# A minibinder against the loops of a transcriptional regulator

The starting design was an 86-residue helical minibinder that laid its fourth helix across a mostly loop-built surface of the target, a transcriptional regulator.

Target: MSAVDELFVAFRDYLLSRSDPTLQHFIQGFAWSMTERVLAPHDLPVLAYLGALDRPGNGAEGALFERLTNAADMLHWAQTYSITDFGGDFLQRYGWVELFGTRGHFASEEMAGGFLLLGPKVHYPDHHHTAEEIYIPLIDGSLWSKDGQPFLPRWSGEIIHHPSNIRHAMRTEDEPLVALYLWRGGPLAQKSIISGSMQ

Starting design: MLFFVEDYSEDEKKEAEKFGEEGLEKLKAGESAKSVADEGLKEAKKRPAVSKKKESFGGNDDDFKEYLTHKFEIMKRKYERKKKKS

The predicted pose of the binder on its target:
């Protein structure tokens, strides 16, 4: 199996191993058998922060993080935003990869899943989208805000659920953010709407 | 690494680092993250770096205490992971 195939299996098994009722309802009925796409690898500056991270240990989140790291140079990393959205420093410290979905390494029209990376000292402003979203951080300490609430640090493995169109923001301090994401129940390729803009 | 990320002078950075280090020593001695956060909140008035960070929460004691509790709990988990690896 390729490193990308191993990452997909680890991603699936991680989610299926969790007993959290919010997560289990979110992924209920999803068919994990998908056709693989041929995607060329695509690199981003943010990947430098993966190599420097202290792993979260030998737990399930650490194991998934290691699979992500092993596959990283084979993945098609992407950016949604341009320099006119949040400036060039943000583009140096931001990126995502869709593992499966309408654009990802594995084809699905039902759910998208992958990873978000933010470098240190990043503010990802309030945004929203139609799809419901699950985030699960793989490392401790990233800061999360939902529905205008104060930013609070979250643990690795914590389930963060964003209902359809809820405003949410993320912030990093001295360590990067590495989180898996899931999108379901809305357009899987929608560009997120930046709060405070008419879109 | 900095315990707090804010627009700090060099003296404030050193103070913030010392505050985090003192909290870690209390965690190592068996104090809970909540207890260390309670003590840190009480010290905020006497420490400009801590007070400045509290202001980023609108000066709200409960919000800042919750942030500190989470911050120290994460610090404790990281210490315990590194200890087990050694």
């Amino acid at each position: 199996m390729s490193a990308v195939d191993e990452l997909f299996v680890a991603f699936r098994d991680y989610l299926l191993s969790r007993s959290d009722p919010t997560l289990q309802h979110f992924i209920q009925g999803f068919a994990w058998s998908m056709t693989e796409r041929v995607l060329a690898p695509h690199d981003l500056p943010v990947l430098a922060y993966l190599g420097a991270l202290d792993r979260p240990g030998n737990g399930a989140e650490g194991a998934l993080f290691e699979r992500l790291t092993n596959a990283a140079d084979m993945l098609h990393w992407a950016q949604t935003y341009s320099i006119t959205d949040f400036g060039g420093d943000f583009l140096q410290r931001y990126g995502w990869v869709e593992l499966f979905g309408t654009r990802g390494h594995f084809a699905s029209e039902e759910m998208a899943g992958g990873f978000l990376l933010l470098g240190p000292k990043v503010h990802y402003p309030d945004h929203h989208h139609t799809a419901e979203e699950i985030y699960i951080p793989l490392i401790d300490g990233s800061l999360w805000s939902k529905d205008g609430q104060p930013f609070l640090p979250r643990w690795s493995g914590e389930i963060i659920h964003h209902p359809s169109n809820i405003r949410h923001a993320m912030r990093t301090e001295d360590e990067p953010l590495v989180a898996l994401y899931l999108w379901r129940g809305g357009p899987l390729a929608q560009k997120s709407i930046i709060s405070g803009s008419m879109q | 690494m900095l315990f707090f990320v804010e627009d700090y002078s060099e003296d404030e950075k050193k103070e913030a680092e010392k505050f985090g280090e003192e909290g870690l020593e209390k965690l190592k001695a068996g104090e809970s993250a909540k207890s260390v956060a309670d003590e840190g909140l009480k010290e905020a008035k006497k420490r400009p770096a801590v007070s400045k960070k509290k202001e980023s929460f609108g000066g709200n004691d409960d919000d800042f205490k919750e942030y500190l509790t989470h911050k120290f709990e994460i610090m404790k988990r990281k210490y315990e992971r590194k200890k087990k690896k050694s």

The middle of that helix rested on the target's Leu143, Pro153 and Trp155, while binder lysines and an arginine paired with the target's Asp140, Glu173 and Glu175. All structures and outcomes here were predicted computationally, and none was tested at the bench. Each candidate was made from the best design so far, called the reference.

## Helix 4 and the body behind it

The first candidate put methionine in place of Tyr67 and, against the reference, likely lost heavily on binding. This helix 4 tyrosine had packed on the target's Leu143 and Pro153 and hydrogen-bonded to Glu173. Methionine offers neither ring nor hydroxyl, which may explain why no reliable pose emerged.

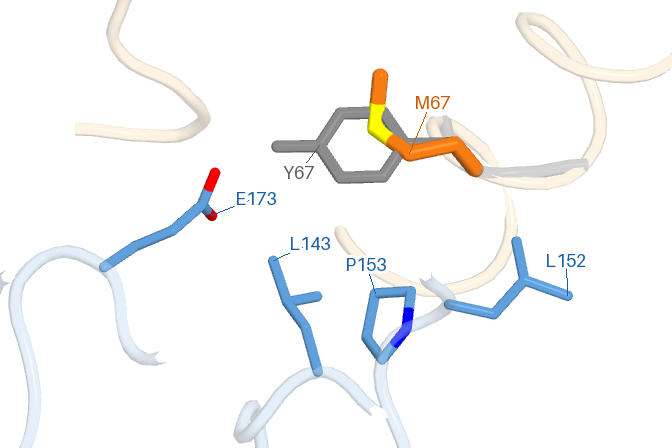
Methionine (new side chain, orange) in place of Tyr67 (old, gray), laid onto the earlier pose, with target Leu143, Leu152, Pro153 and Glu173 in blue. Here and below, any dashes link polar atoms that lie close in one sampled model; a bond that most other predictions lack is treated as absent in the text.

Leucine in place of Phe57, serine in place of Lys71, lysine in place of Arg81 and glycine in place of Lys85 were predicted to diminish binding sharply. Phe57, in helix 3, had only grazed the target's Phe151. In helix 4, Lys71 and Arg81 had formed salt bridges with the target's Glu173 and Asp140. Disturbing those plausibly outweighed removing Lys85 from beside the target's like-charged Arg55.

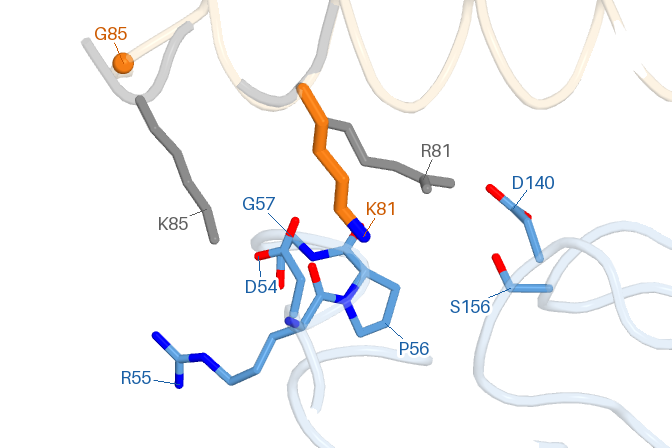
Lysine in place of Arg81 and glycine in place of Lys85, on the earlier pose near target Asp54, Arg55, Pro56 and Asp140.

With alanine in place of Gly20, the target was expected to be held about as tightly. Alanine generally suits a helix, but neither residue at this helix 1 position made steady target contact. The reference stayed unchanged.

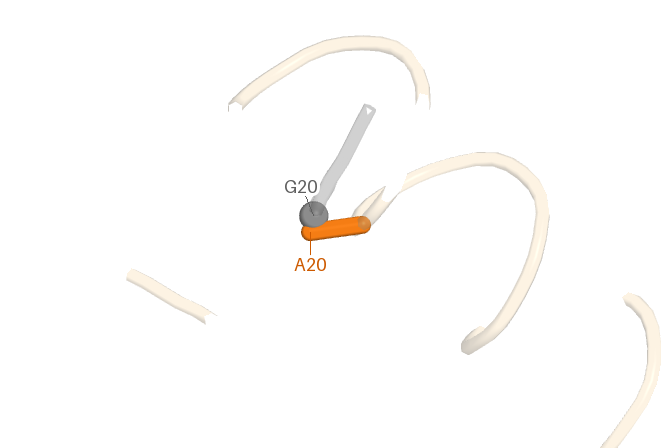
Alanine in place of Gly20, with no target residue close enough to draw.

## Around the target's Trp155

Glutamate in place of Arg77 likely lost to the reference on binding by a wide margin. The helix 4 arginine had lain against the target's Trp155, and the candidate had no convincing pose. Reversing the charge probably spoiled the fit with that ring and repelled the target's nearby Asp140.

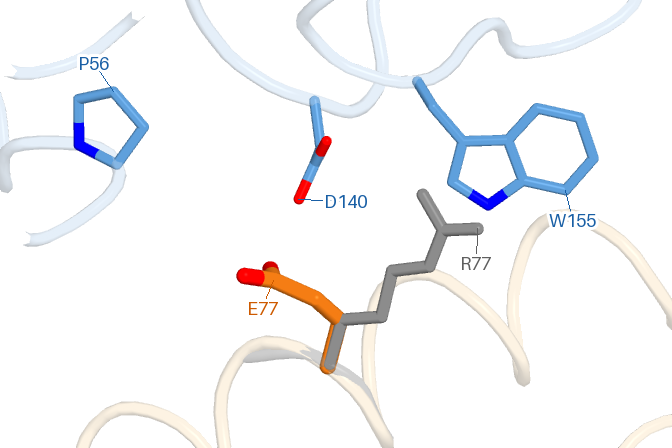
Glutamate in place of Arg77, on the earlier pose near target Pro56, Asp140 and Trp155.

Aspartate in place of Glu6 with tyrosine in place of Thr69 likely enhanced binding, according to the model. Neither old residue had touched the target steadily, nor did Asp6 in the N-terminal loop. Tyr69, on helix 4, now brushed the target's Trp155, and the binder's Val5 gained packing on the target's Lys121. The extra coverage may have helped, though neither edit was isolated. Both entered the reference.

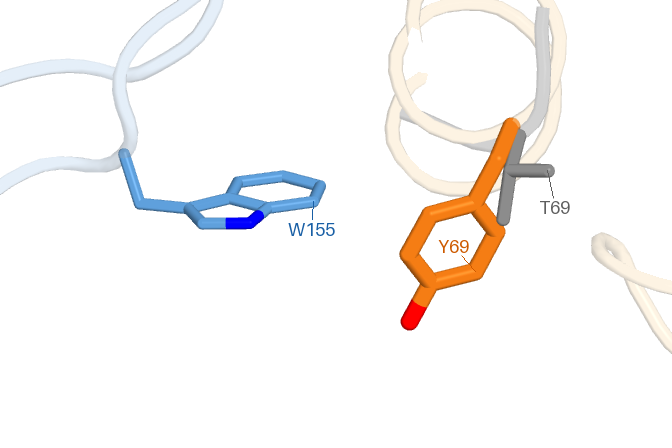
Tyrosine in place of Thr69 beside target Trp155, with the old binder laid onto the new pose.

Given phenylalanine in place of Glu66, threonine in place of His70, valine in place of Ile74 and alanine in place of Arg77, the binder was predicted to hold the target far more weakly. Glu66 had been marginal, but the other helix 4 residues had all packed on the target's Trp155, and Arg77 by then also paired with Asp140. Shrinking them together probably hollowed out the interface.

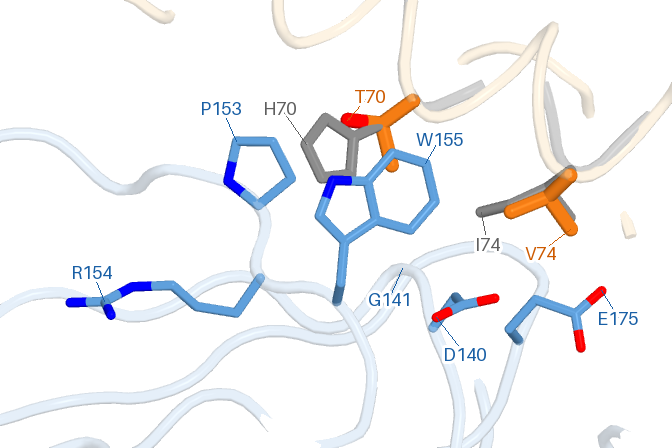
Threonine in place of His70 and valine in place of Ile74, on the earlier pose near target Asp140, Pro153 and Trp155.

## The patches at Glu173 and Leu152

Lysine in place of Leu2, glutamate in place of Tyr67, phenylalanine in place of Tyr69 and histidine in place of Lys85 likely bound far worse than the reference. Leu2, Tyr69 and Lys85 had made only glancing contacts. The main suspect was position 67, where an acid facing the target's Glu173 replaced a hydrogen-bond donor.

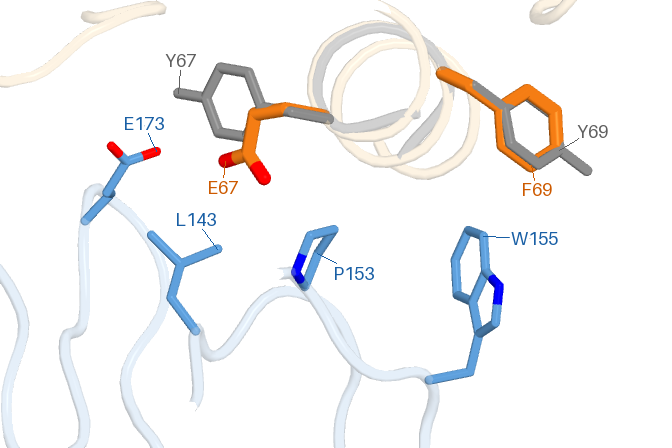
Glutamate in place of Tyr67 and phenylalanine in place of Tyr69, on the earlier pose near target Leu143, Pro153, Trp155 and Glu173.

Isoleucine in place of Leu2, with leucine in place of each of Phe57, Lys71 and Arg77, greatly diminished predicted binding. Leu2 and Phe57 had scarcely reached the target. Lys71, however, had paired with the target's Glu173 and Asp174, and Arg77 with Asp140. Leucine cannot form salt bridges, a plausible reason the pose became uncertain.

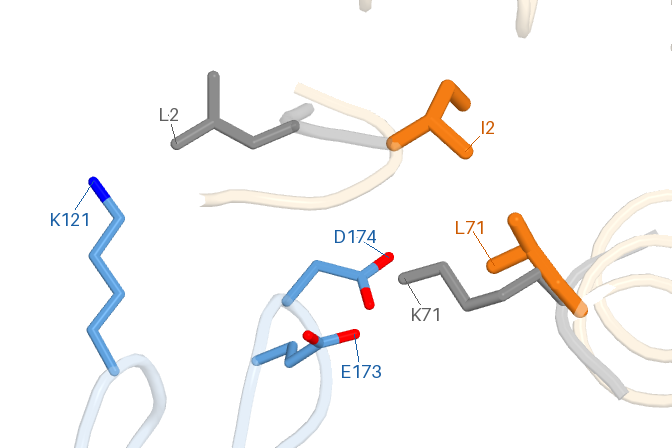
Leucine in place of Lys71 and isoleucine in place of Leu2, on the earlier pose near target Lys121, Glu173 and Asp174.

With valine in place of Phe57 and asparagine in place of Asp63, a much weaker hold was expected. Phe57 had skimmed the target's Phe151, and Asp63, on helix 4, had packed on Leu152. These modest contacts hardly explained the result, though Phe57 may have supported the binder's own fold.

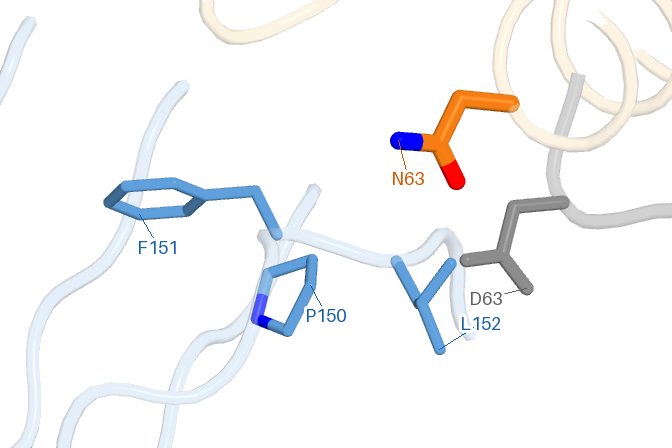
Asparagine in place of Asp63, on the earlier pose near target Pro150, Phe151 and Leu152.

Serine in place of Tyr67 likely fell far behind the reference on binding. Serine keeps a hydroxyl but is probably too short to cover the target's Leu143 or reach Glu173. Taken with the methionine result, this suggested that the site favored tyrosine's combination of bulk and a polar tip.

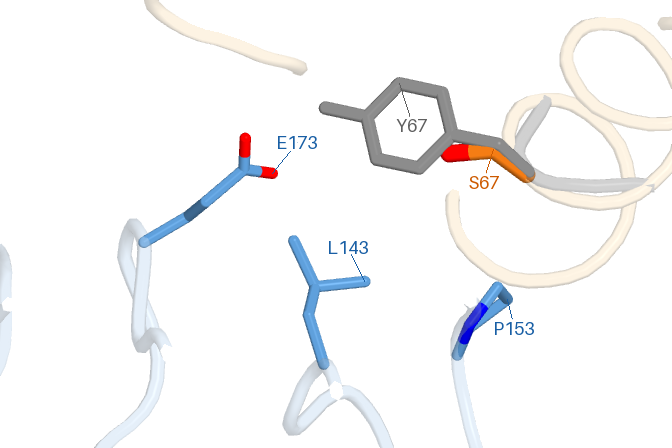
Serine in place of Tyr67, on the earlier pose near target Leu143, Pro153 and Glu173.

## The N-terminal loop and position 73

Aspartate in place of Phe4, alanine in place of Gly20, lysine in place of Ala29 and threonine in place of Glu73 were predicted to enhance binding. Phe4 had lacked steady contact, whereas Asp4 packed on the target's Glu173. The binder's Val5 lost its contacts, and Asp6 gained a salt bridge to the target's Lys121. Thr73 kept the packing on the target's Trp155, while helix 1 positions 20 and 29 stayed clear. The rearranged loop may have helped, but no edit could be credited alone. All four entered the reference.

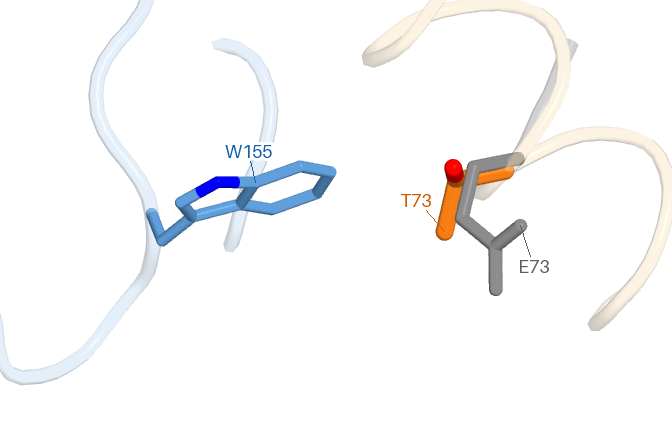
Threonine in place of Glu73 beside target Trp155.

Alanine in place of Phe3, glutamate in place of Asp4, serine in place of Asp6 and proline in place of Lys53 were expected to loosen the hold greatly. Phe3 and Asp4 had touched the target's Glu173. Asp6 lost the charge that paired with the target's Lys121, and proline removed Lys53's salt bridge to Glu173 while possibly distorting helix 3.

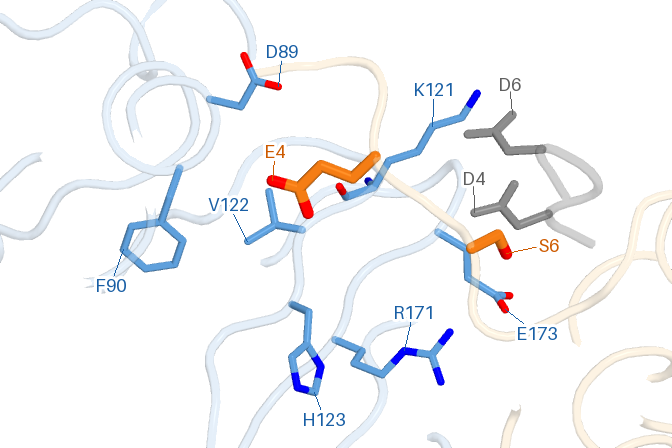
Glutamate in place of Asp4 and serine in place of Asp6, on the earlier pose near target Lys121, Arg171 and Glu173.

Serine in place of Met1 with valine in place of Thr73 likely lost badly to the reference on binding. Met1 had just reached the target's Asp174, and Thr73 had packed on Trp155. Valine is nearly threonine's shape, so the contacts left the size of this loss unexplained.

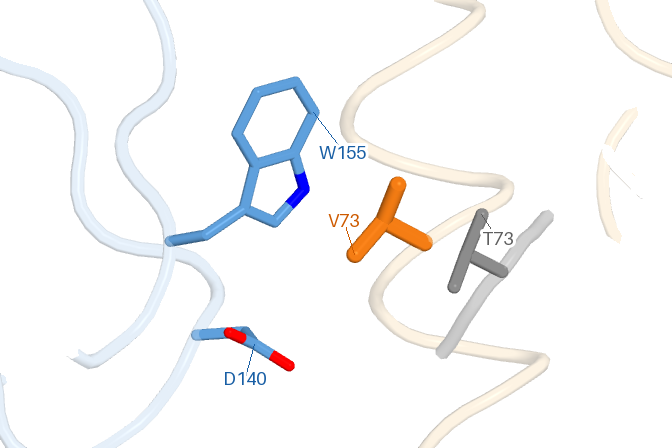
Valine in place of Thr73 near target Asp140 and Trp155.

In the model, glutamate in place of Met1 with tryptophan in place of Asp6 strongly diminished binding. Tryptophan could not keep the salt bridge to the target's Lys121, and glutamate brought a like charge toward Asp174. Either might have unsettled the pose.

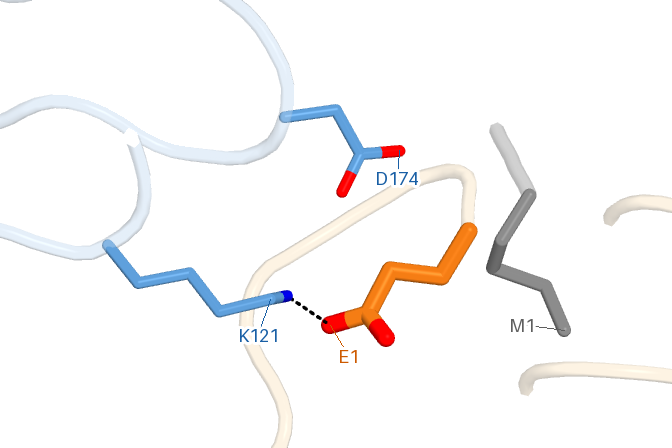
Glutamate in place of Met1 near target Lys121 and Asp174.

## Along the face of helix 4

With valine in place of Asp63 and histidine in place of Ile74, the predicted hold was much weaker. The old residues had packed on the target's Leu152 and Asp140, respectively. Valine is a poor helix former and histidine is shaped unlike isoleucine, so either could have disturbed the fit.

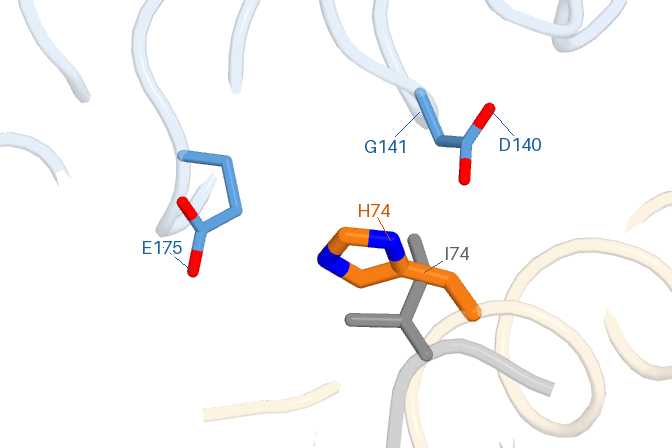
Histidine in place of Ile74 near target Asp140, Gly141 and Glu175.

Asparagine in place of Asp63, on its own, likely beat the reference on binding and was kept. Both residues packed on the target's Leu152, so no new contact explained the gain, though a neutral amide may sit more comfortably against leucine. The earlier loss involving this edit therefore probably reflected valine at 57 or the different background.

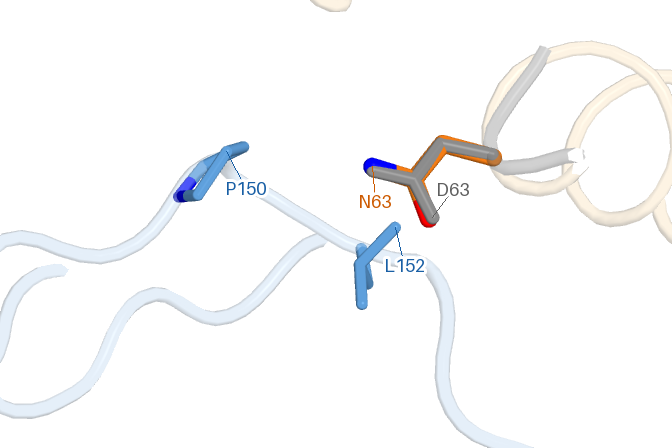
Asparagine in place of Asp63 beside target Pro150 and Leu152.

Serine in place of both Asp4 and Ala20, tyrosine in place of His70 and glutamate in place of Thr73 were computed to diminish binding severely. Asp4 had touched the target's Glu173, Ala20 made no steady contact, and glutamate at 73 had worked in earlier references. Suspicion fell mostly on replacing His70, which had packed along the target's Pro153 to Trp155 and hydrogen-bonded to Trp155. Tyrosine may have been too large there.

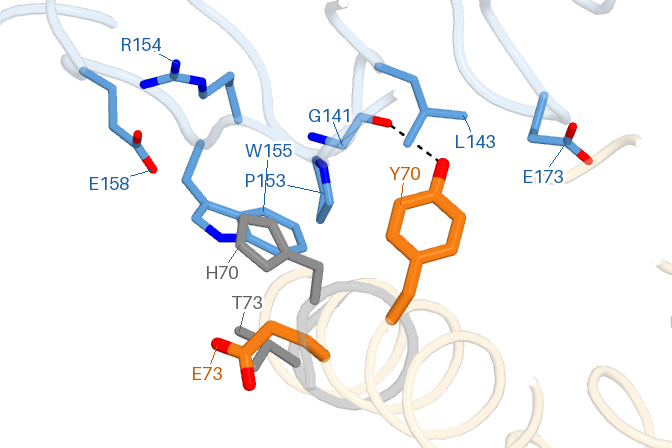
Tyrosine in place of His70 and glutamate in place of Thr73 near target Pro153, Arg154 and Trp155.

## What the target wanted

The best design carried Asp4, Asp6, Ala20, Lys29, Asn63, Tyr69 and Thr73. It had a confidently modelled interface and was predicted to bind far better than the start.

Final design: MLFDVDDYSEDEKKEAEKFAEEGLEKLKKGESAKSVADEGLKEAKKRPAVSKKKESFGGNDDNFKEYLYHKFTIMKRKYERKKKKS

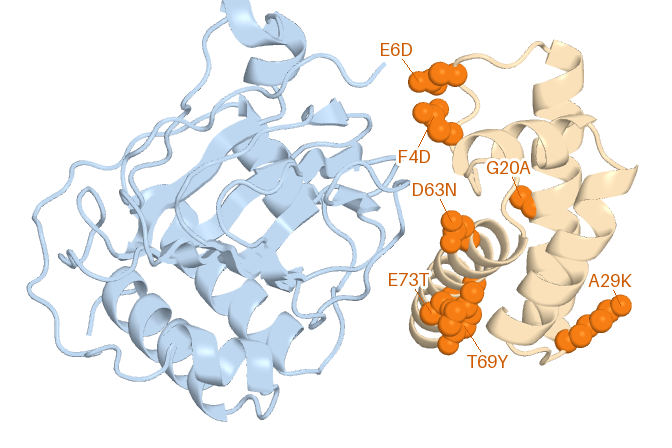
The final complex, with the target pale blue, the binder pale orange and side chains differing from the start as orange spheres.

The predictions favored a helix 4 core with tyrosine at 67 covering the target's Leu143 and hydrogen-bonding to Glu173. The binder's His70, Tyr69 and Thr73 gathered around the target's Trp155, with Ile74 packed on Asp140 and neutral Asn63 against Leu152.

Around that core, they favored positive side chains facing the target's acids: Lys53 and Lys71 at Glu173, Arg77 at Asp140, Lys78 at Glu175 and Arg81 at Asp54. The binder's Asp6 supplied the opposite charge for the target's Lys121.

The clearest things to avoid were replacing Tyr67 and making position 77 acidic. Stripping salt bridges or changing the binder's Phe57, His70 or Ile74 also looked risky, though that evidence came only from combined edits.